Researcher: How does a minibinder hold a surface that combines exposed backbone, nonpolar side chains and a loop rich in glycines and acids? This site on an Actinomycetes NUDIX hydrolase poses that problem.

Target: MYKPSLWPVSVKGVALDSKDRVLLLKNERSEWELPGGRLEVGAEGGGSAPADDSPTKALEREIAEETGWVVTAGTELAGGTWIYEPLPGRRVLIVTYGCTVLTPDRDPALSHEHKEIGLFRRSEVDALNMPVGYKQSIAAWYGHPQR

Starting binder: MEDTITIENEDGVLHTFEPDGPILYEEDPDDPNKFSVSMTLKDIGSDIELVVSKEIHIKDVPVGLKIFAEFLSKMNNGIKTEEELLEILNQ

Predicted structure:
């Protein structure tokens, strides 16, 4: 039976500290990425995680698990929706939110899921080994009136 | 309970579904600005699954994705047909 290709959706957040630096994580491919993760509903897969009932609730939980930061993910970023192709033939729809950080002076804590955590000034972002879709999303949040 | 839907099939048999699994997307082969998002609903009492989907234009994806992901938690609990469910999703 023929089936069309179905790919995951990931929710990602742009979160800034009290010094206006963006929180990024280095993945297993040595690329920098925004924090967040795949969007799931119900308890499928792990069964151990709370069921998420919205994309923003899922993102807030993922950021806390990955970094220890408490955020409110409230602002949809136009232009922050893009298709990420991490490997040939592999696709992820990235949906990005601007986040308000409730703990802006807390040092972030690296989880076991990533190789490195970093805080970068806006001026440092463009030179990072990071997909352009994330760079564009970061720029959109810095220019957003609700930032 | 609020996260379930009961569907009456064409034989009059009731199945109660709950969401279970990843939200997935599929590109429209004819329009690069359109996506179909889907989720799997699993029958509580059997191995039967129902896949529901919604077409979303890329410009509407953050808002449309939220509406789609939350639709069961905000849906009125009633017995529906599959056609009625799809009509609700495509409003």
């Amino acid at each position: 039976m023929y089936k069309p290709s179905l790919w995951p959706v990931s929710v990602k957040g742009v979160a800034l500290d009290s010094k206006d630096r963006v929180l990024l994580l280095k993945n297993e491919r040595s690329e920098w990425e925004l924090p967040g993760g795949r969007l799931e509903v119900g308890a499928e897969g792990g069964g151990s995680a709370p069921a998420d009932d919205s994309p923003t609730k899922a993102l807030e939980r993922e950021i806390a698990e990955e970094t220890g930061w408490v955020v409110t993910a409230g602002t949809e970023l136009a232009g922050g929706t893009w298709i990420y192709e991490p490997l040939p033939g592999r696709r992820v729809l990235i949906v990005t939110y601007g986040c308000t950080v409730l703990t802006p002076d807390r040092d972030p804590a690296l989880s076991h899921e990533h190789k490195e955590i970093g805080l970068f000034r806006r001026s440092e972002v463009d030179a990072l080994n990071m997909p352009v879709g994330y760079k564009q999303s970061i720029a959109a949040w810095y220019g957003h009136p609700q930032r | 309970m609020e996260d379930t839907i009961t569907i009456e099939n064409e034989d009059g048999v009731l199945h109660t579904f709950e969401p279970d699994g990843p939200i997935l997307y599929e590109e429209d082969p004819d329009d690069p600005n359109k996506f179909s998002v889907s989720m799997t609903l699993k029958d509580i009492g059997s191995d039967i699954e129902l896949v529901v989907s919604k077409e979303i234009h890329i410009k509407d994806v953050p808002v449309g994705l939220k509406i789609f992901a939350e639709f069961l938690s905000k849906m009125n609990n009633g017995i529906k047909t599959e056609e009625e469910l799809l009509e609700i999703l495509n409003q």

Modeller: Every structure and outcome here is a computed prediction, untested by experiment. Each variant is compared with the baseline, the best design so far.

Researcher: Does binding get worse or better with I58H?

Modeller: Far worse, the predictions say. Binder Ile58, on the helix, only grazes target Thr81, yet histidine leaves no reliable binding arrangement. A polar ring may disturb the helix's packing.

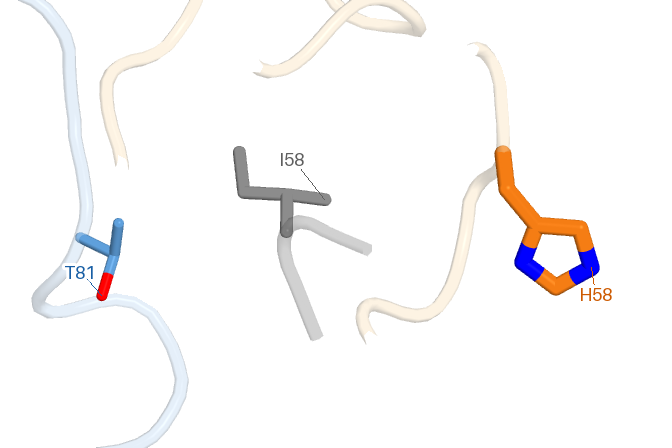
I58H beside target Thr81, with the old side chain gray, the new one orange and target residues blue. Each close-up shows one of several predicted models, with close polar atoms joined by dashes; some don't hold up in repeat predictions, and the text doesn't count them.

Researcher: Does the binder bind better with G21N?

Modeller: No, predicted binding is far worse. The binder's loop residue Gly21 makes a backbone hydrogen bond with target Val41; with asparagine, placement becomes uncertain. The loop probably needs glycine's smallness or flexibility.

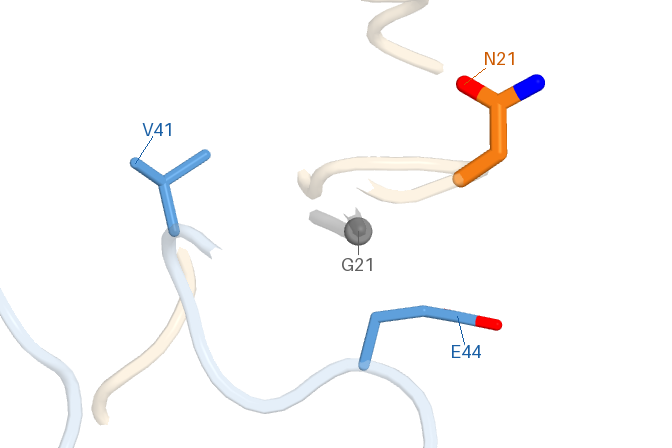
G21N near target Val41 and Glu44.

Researcher: Could D3K cost some grip?

Modeller: No, the expected grip is about the same. Binder Asp3, in a loop, has no steady contact. Lysine forms a salt bridge with target Asp53 and the binder shifts, without net benefit, so the edit is not kept.

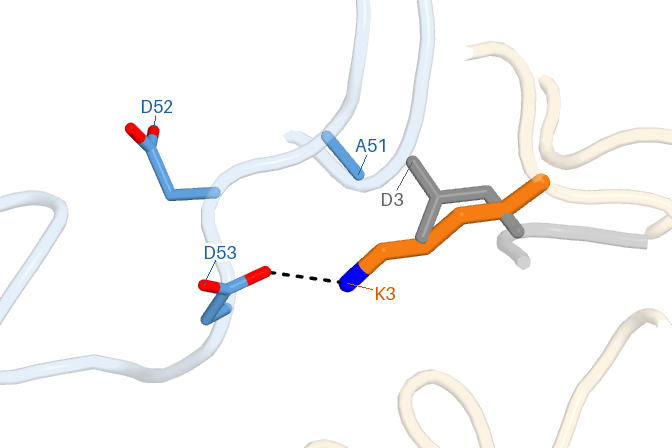
D3K near target Ala51, Asp52 and Asp53.

Researcher: Is binding worse or better with Y25E?

Modeller: Far worse, as modelled. The binder's strand residue Tyr25 pairs with the backbone of target Trp7 and lies against Trp7, Val9, Val92 and Leu93. Glutamate gives no dependable complex, plausibly because burying charge there is costly.

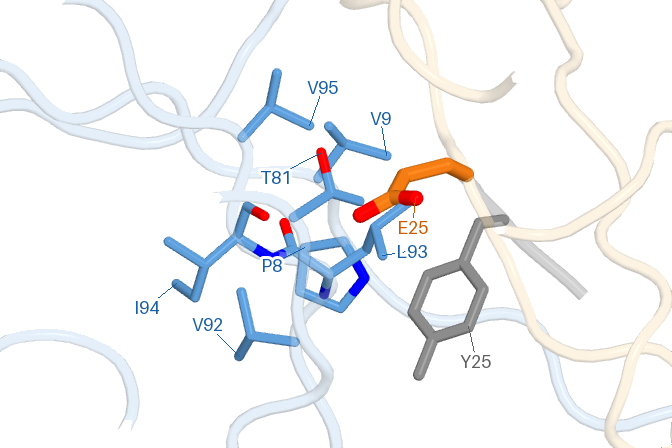
Y25E near target Val9, Val92 and Leu93.

Researcher: Does L65Y improve binding?

Modeller: No, it is predicted to be far worse. Leu65 on the binder's helix nestles among target Leu39, Pro55 and Val95. Tyrosine may be too bulky for that space, and no convincing fit emerges.

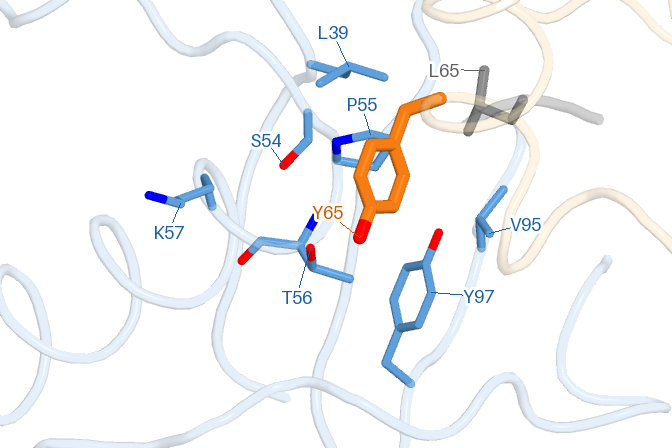
L65Y among target Leu39, Pro55 and Val95.

Researcher: Could D20H with E27F loosen the grip?

Modeller: Yes, the modelled grip loosens greatly. Binder Asp20 hydrogen-bonds to the backbone of target Glu44, and binder Glu27 forms a salt bridge with target Arg91. The variant cannot be placed reliably. Losing the bridge may matter, but the edits come together.

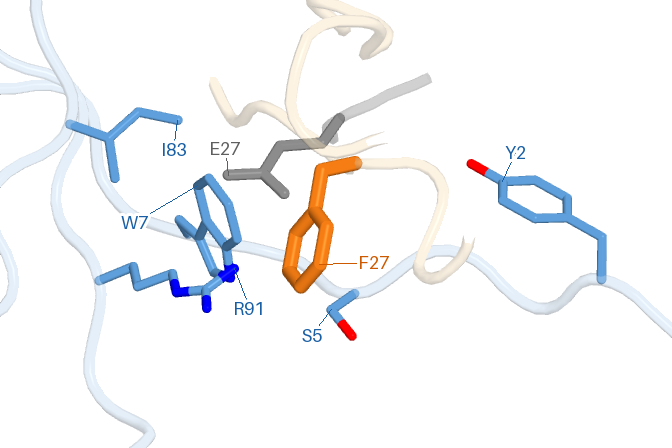
E27F near target Trp7, Ile83 and Arg91.

Researcher: Does binding get worse or better with A69Y?

Modeller: Better, by prediction. Ala69 on the binder's helix hardly reaches target Asp53. Tyrosine spreads across target Asp52, Asp53, Ser54 and Pro55 and hydrogen-bonds to the Glu40 backbone as the binder shifts. Its ring seems to fill unused space. This becomes the baseline.

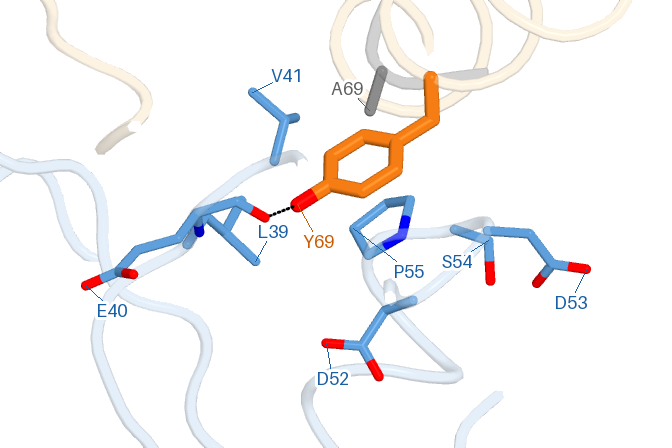
A69Y with target Glu40 and Asp52 through Pro55.

Researcher: Does the binder do better with Y25L and Y69A?

Modeller: No, it is predicted to do far worse, with no trustworthy arrangement. The binder gives up the rings lying against target Trp7 and Pro55. Since Y69A simply restores the starting residue, leucine at 25 looks harmful in that setting.

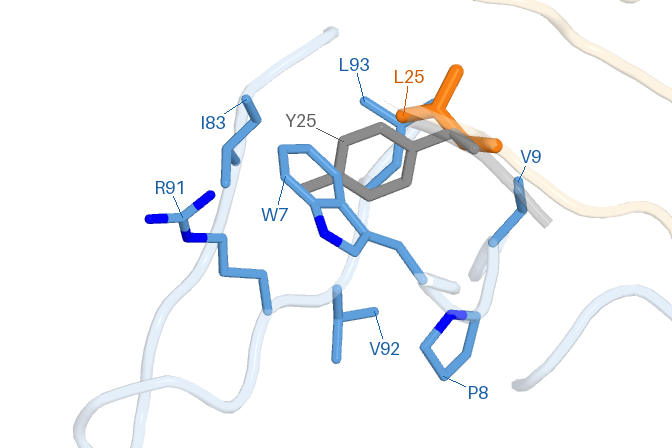
Y25L near target Trp7, Val9 and Leu93.

Researcher: Could F71I weaken the hold?

Modeller: No, the predicted hold tightens. Neither residue at this binder helix position steadily touches the target. Elsewhere, binder Gly21 gains a backbone bond with target Gly42 and binder Ile58 settles against target Thr81, while some other contacts go. Altered internal packing may be responsible. The baseline now includes F71I.

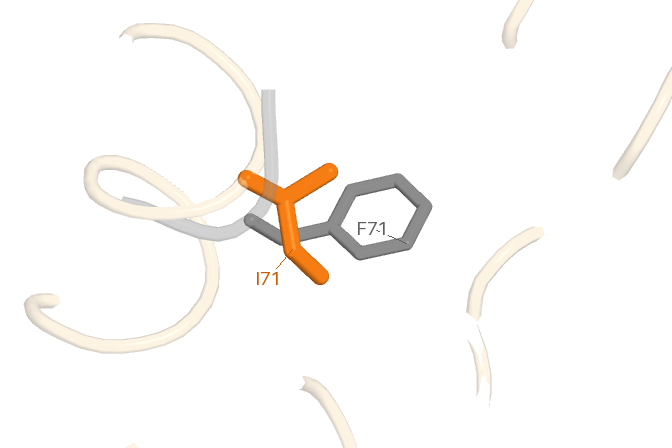
F71I, with no target residue close enough to draw.

Researcher: Is binding worse or better with L24A and V61S?

Modeller: Far worse, the predictions indicate. Binder Leu24 covers target Leu6 and Trp7, while binder Val61 meets target Thr81 and Leu93. Both edits remove nonpolar surface, and either could explain why no clear docking remains.

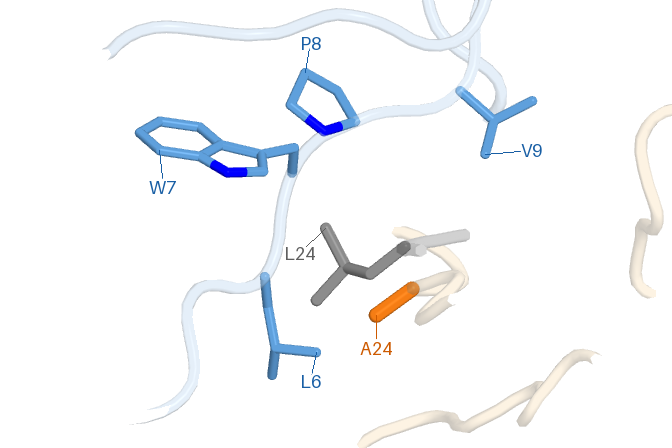
L24A beside target Leu6 and Trp7.

Researcher: Does Y25L with V61L bind better?

Modeller: No, computed binding is far worse. Binder Leu25 keeps the backbone bond to target Trp7 but loses target Val92; binder Leu61 keeps target Leu93 but loses Thr81. Both replacements are nonpolar, so shape may be the trouble, though their shares are unclear.

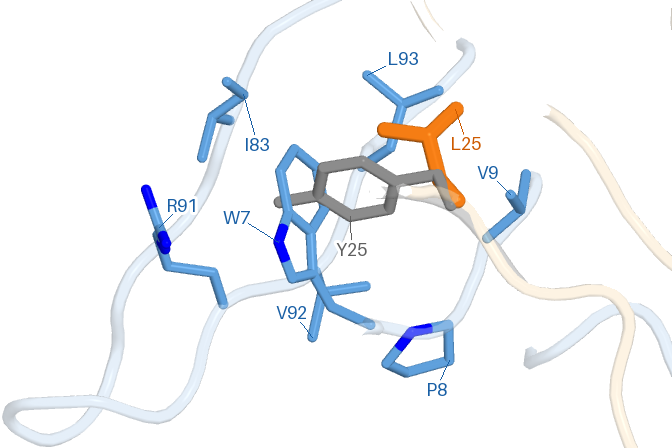
Y25L beside target Trp7, Val92 and Leu93.

Researcher: Could E2K with D3K cost some grip?

Modeller: No, the expected grip tightens, and both join the baseline. Binder position 2 makes no steady contact either way. Binder Asp3 brushes target Ala51, while lysine also brushes Asp52 and Asp53. Attraction to that acidic loop is plausible, although D3K alone makes little difference in the starting design.

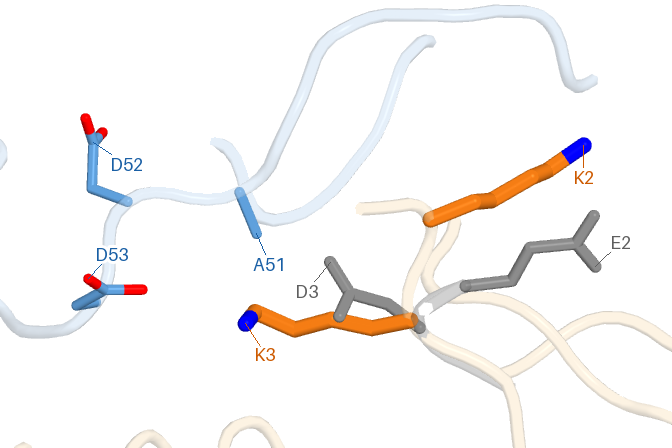
E2K and D3K with target Ala51, Asp52 and Asp53.

Researcher: Does D20L make binding worse or better?

Modeller: Neither, as predicted. The binder's loop trades Asp20's hydrogen bond, now to the backbone of target Gly45, for leucine resting against target Glu44, apparently an even exchange.

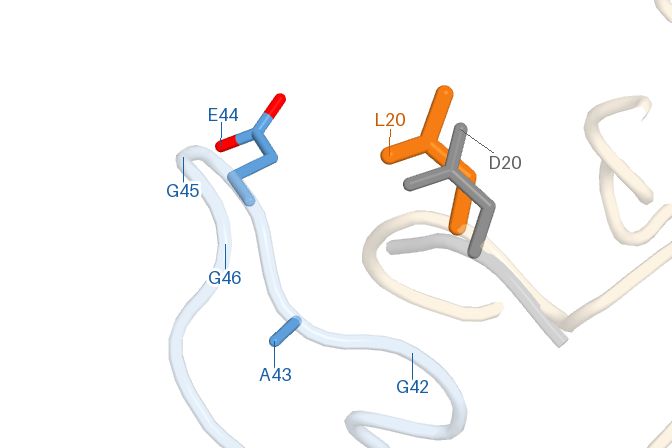
D20L beside target Glu44 and Gly45.

Researcher: Does the binder bind better with Y25A?

Modeller: No, modelled binding is about the same. Alanine retains the backbone bond to target Trp7 and contact with Leu93, but loses the ring's other packing. On this baseline the ring appears dispensable, perhaps because backbone pairing survives.

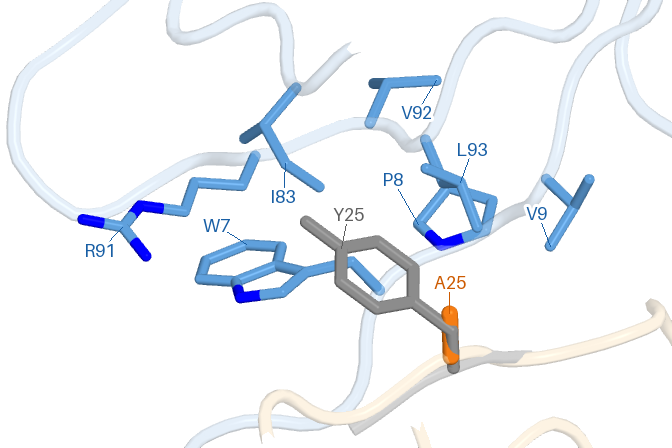
Y25A near target Trp7, Val9 and Leu93.

Researcher: Could E26Q loosen the hold?

Modeller: No, the predicted hold stays much as before. Either side chain on the binder's strand lies against target Pro4 and Leu6, suggesting that the charge matters little.

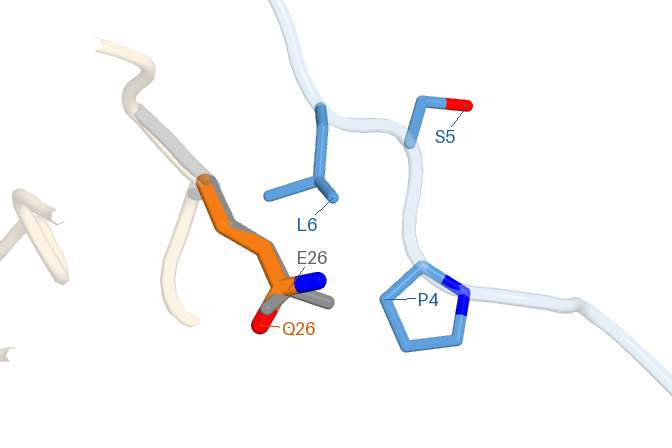
E26Q alongside target Pro4, Ser5 and Leu6.

Researcher: Is binding worse or better with D20A?

Modeller: Most likely neither, by prediction. Alanine loses the bond to target Gly45 and only skims that loop. Binder Gly21 gains a backbone bond with target Ala43, which may compensate.

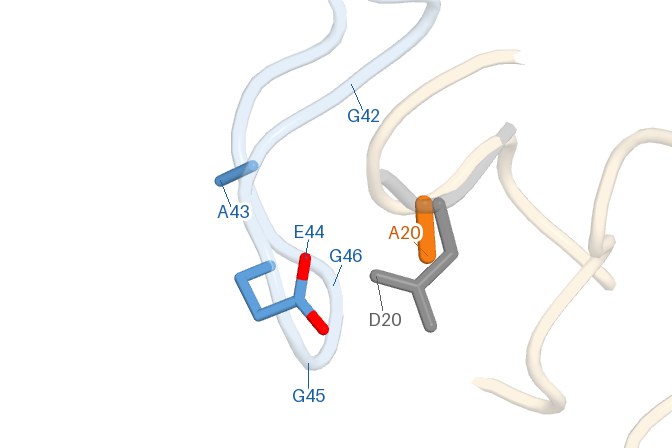
D20A near target Gly42 through Gly46.

Researcher: Do G21H and I58Y improve binding?

Modeller: No, predicted binding is worse. Binder His21 loses glycine's backbone bonds with target Val41 and Gly42, and binder Tyr58 scarcely meets target Thr81, where isoleucine rests. This fits a need for glycine, but either edit could contribute.

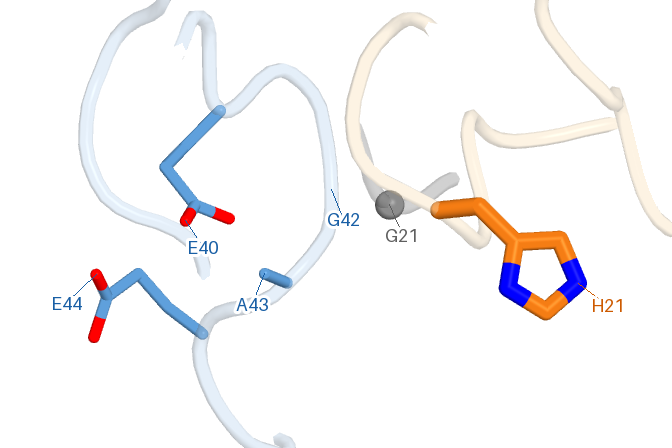
G21H near target Glu40, Gly42 and Glu44.

Researcher: Could D20H alone cost some grip?

Modeller: No, the computed grip hardly changes. Histidine bonds to the backbone of target Ala43 instead of Gly45 and leans on Glu44. That points to E27F as the trouble in the earlier pair, though the baselines differ.

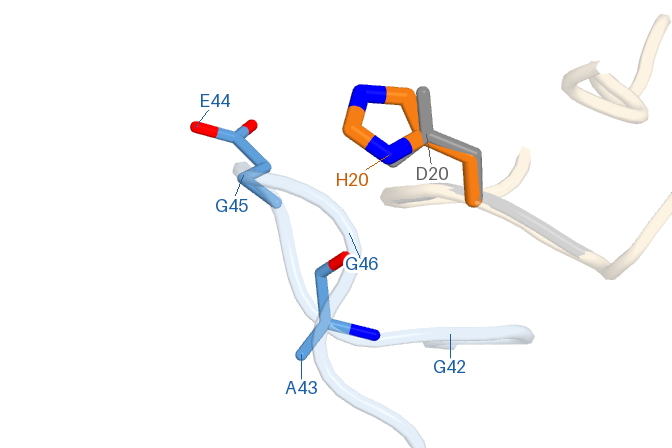
D20H beside target Ala43, Glu44 and Gly45.

Researcher: Which design is best overall?

Modeller: The one carrying E2K, D3K, A69Y and F71I, predicted to bind far better than the start, with a confidently modelled interface.

Its sequence: MKKTITIENEDGVLHTFEPDGPILYEEDPDDPNKFSVSMTLKDIGSDIELVVSKEIHIKDVPVGLKIFYEILSKMNNGIKTEEELLEILNQ

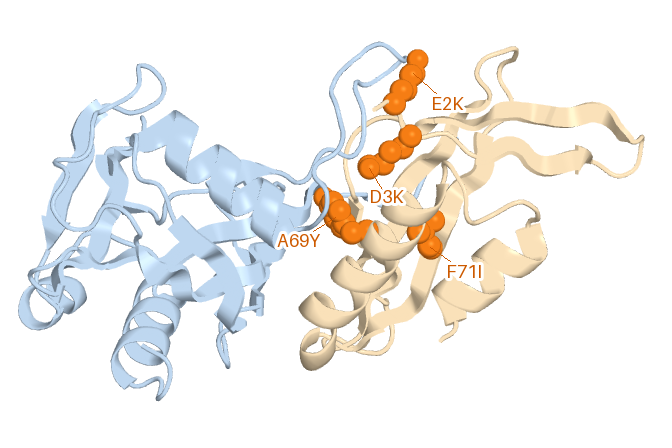
The final complex, with the target pale blue, the binder pale orange and side chains that differ from the start as orange spheres.

Researcher: What does this target want from a binder?

Modeller: The predictions favor backbone pairing through binder Gly21, Ile23 and Tyr25, supported by nonpolar Leu24, Ile58, Val61 and Leu65. They also favor tyrosine at 69 against the target's Asp52 to Pro55 stretch, isoleucine at 71 away from direct contact, and lysines together at 2 and 3. Binder Glu27, facing target Arg91, is probably worth keeping.

Binder position 20 tolerates varied side chains, 26 accepts glutamine, and 25 accepts alanine in the best design. The predictions argue against glutamate and probably leucine at 25, replacing Gly21, histidine at 58 and tyrosine at 65. Stripping nonpolar surface from 24 and 61 together is also best avoided.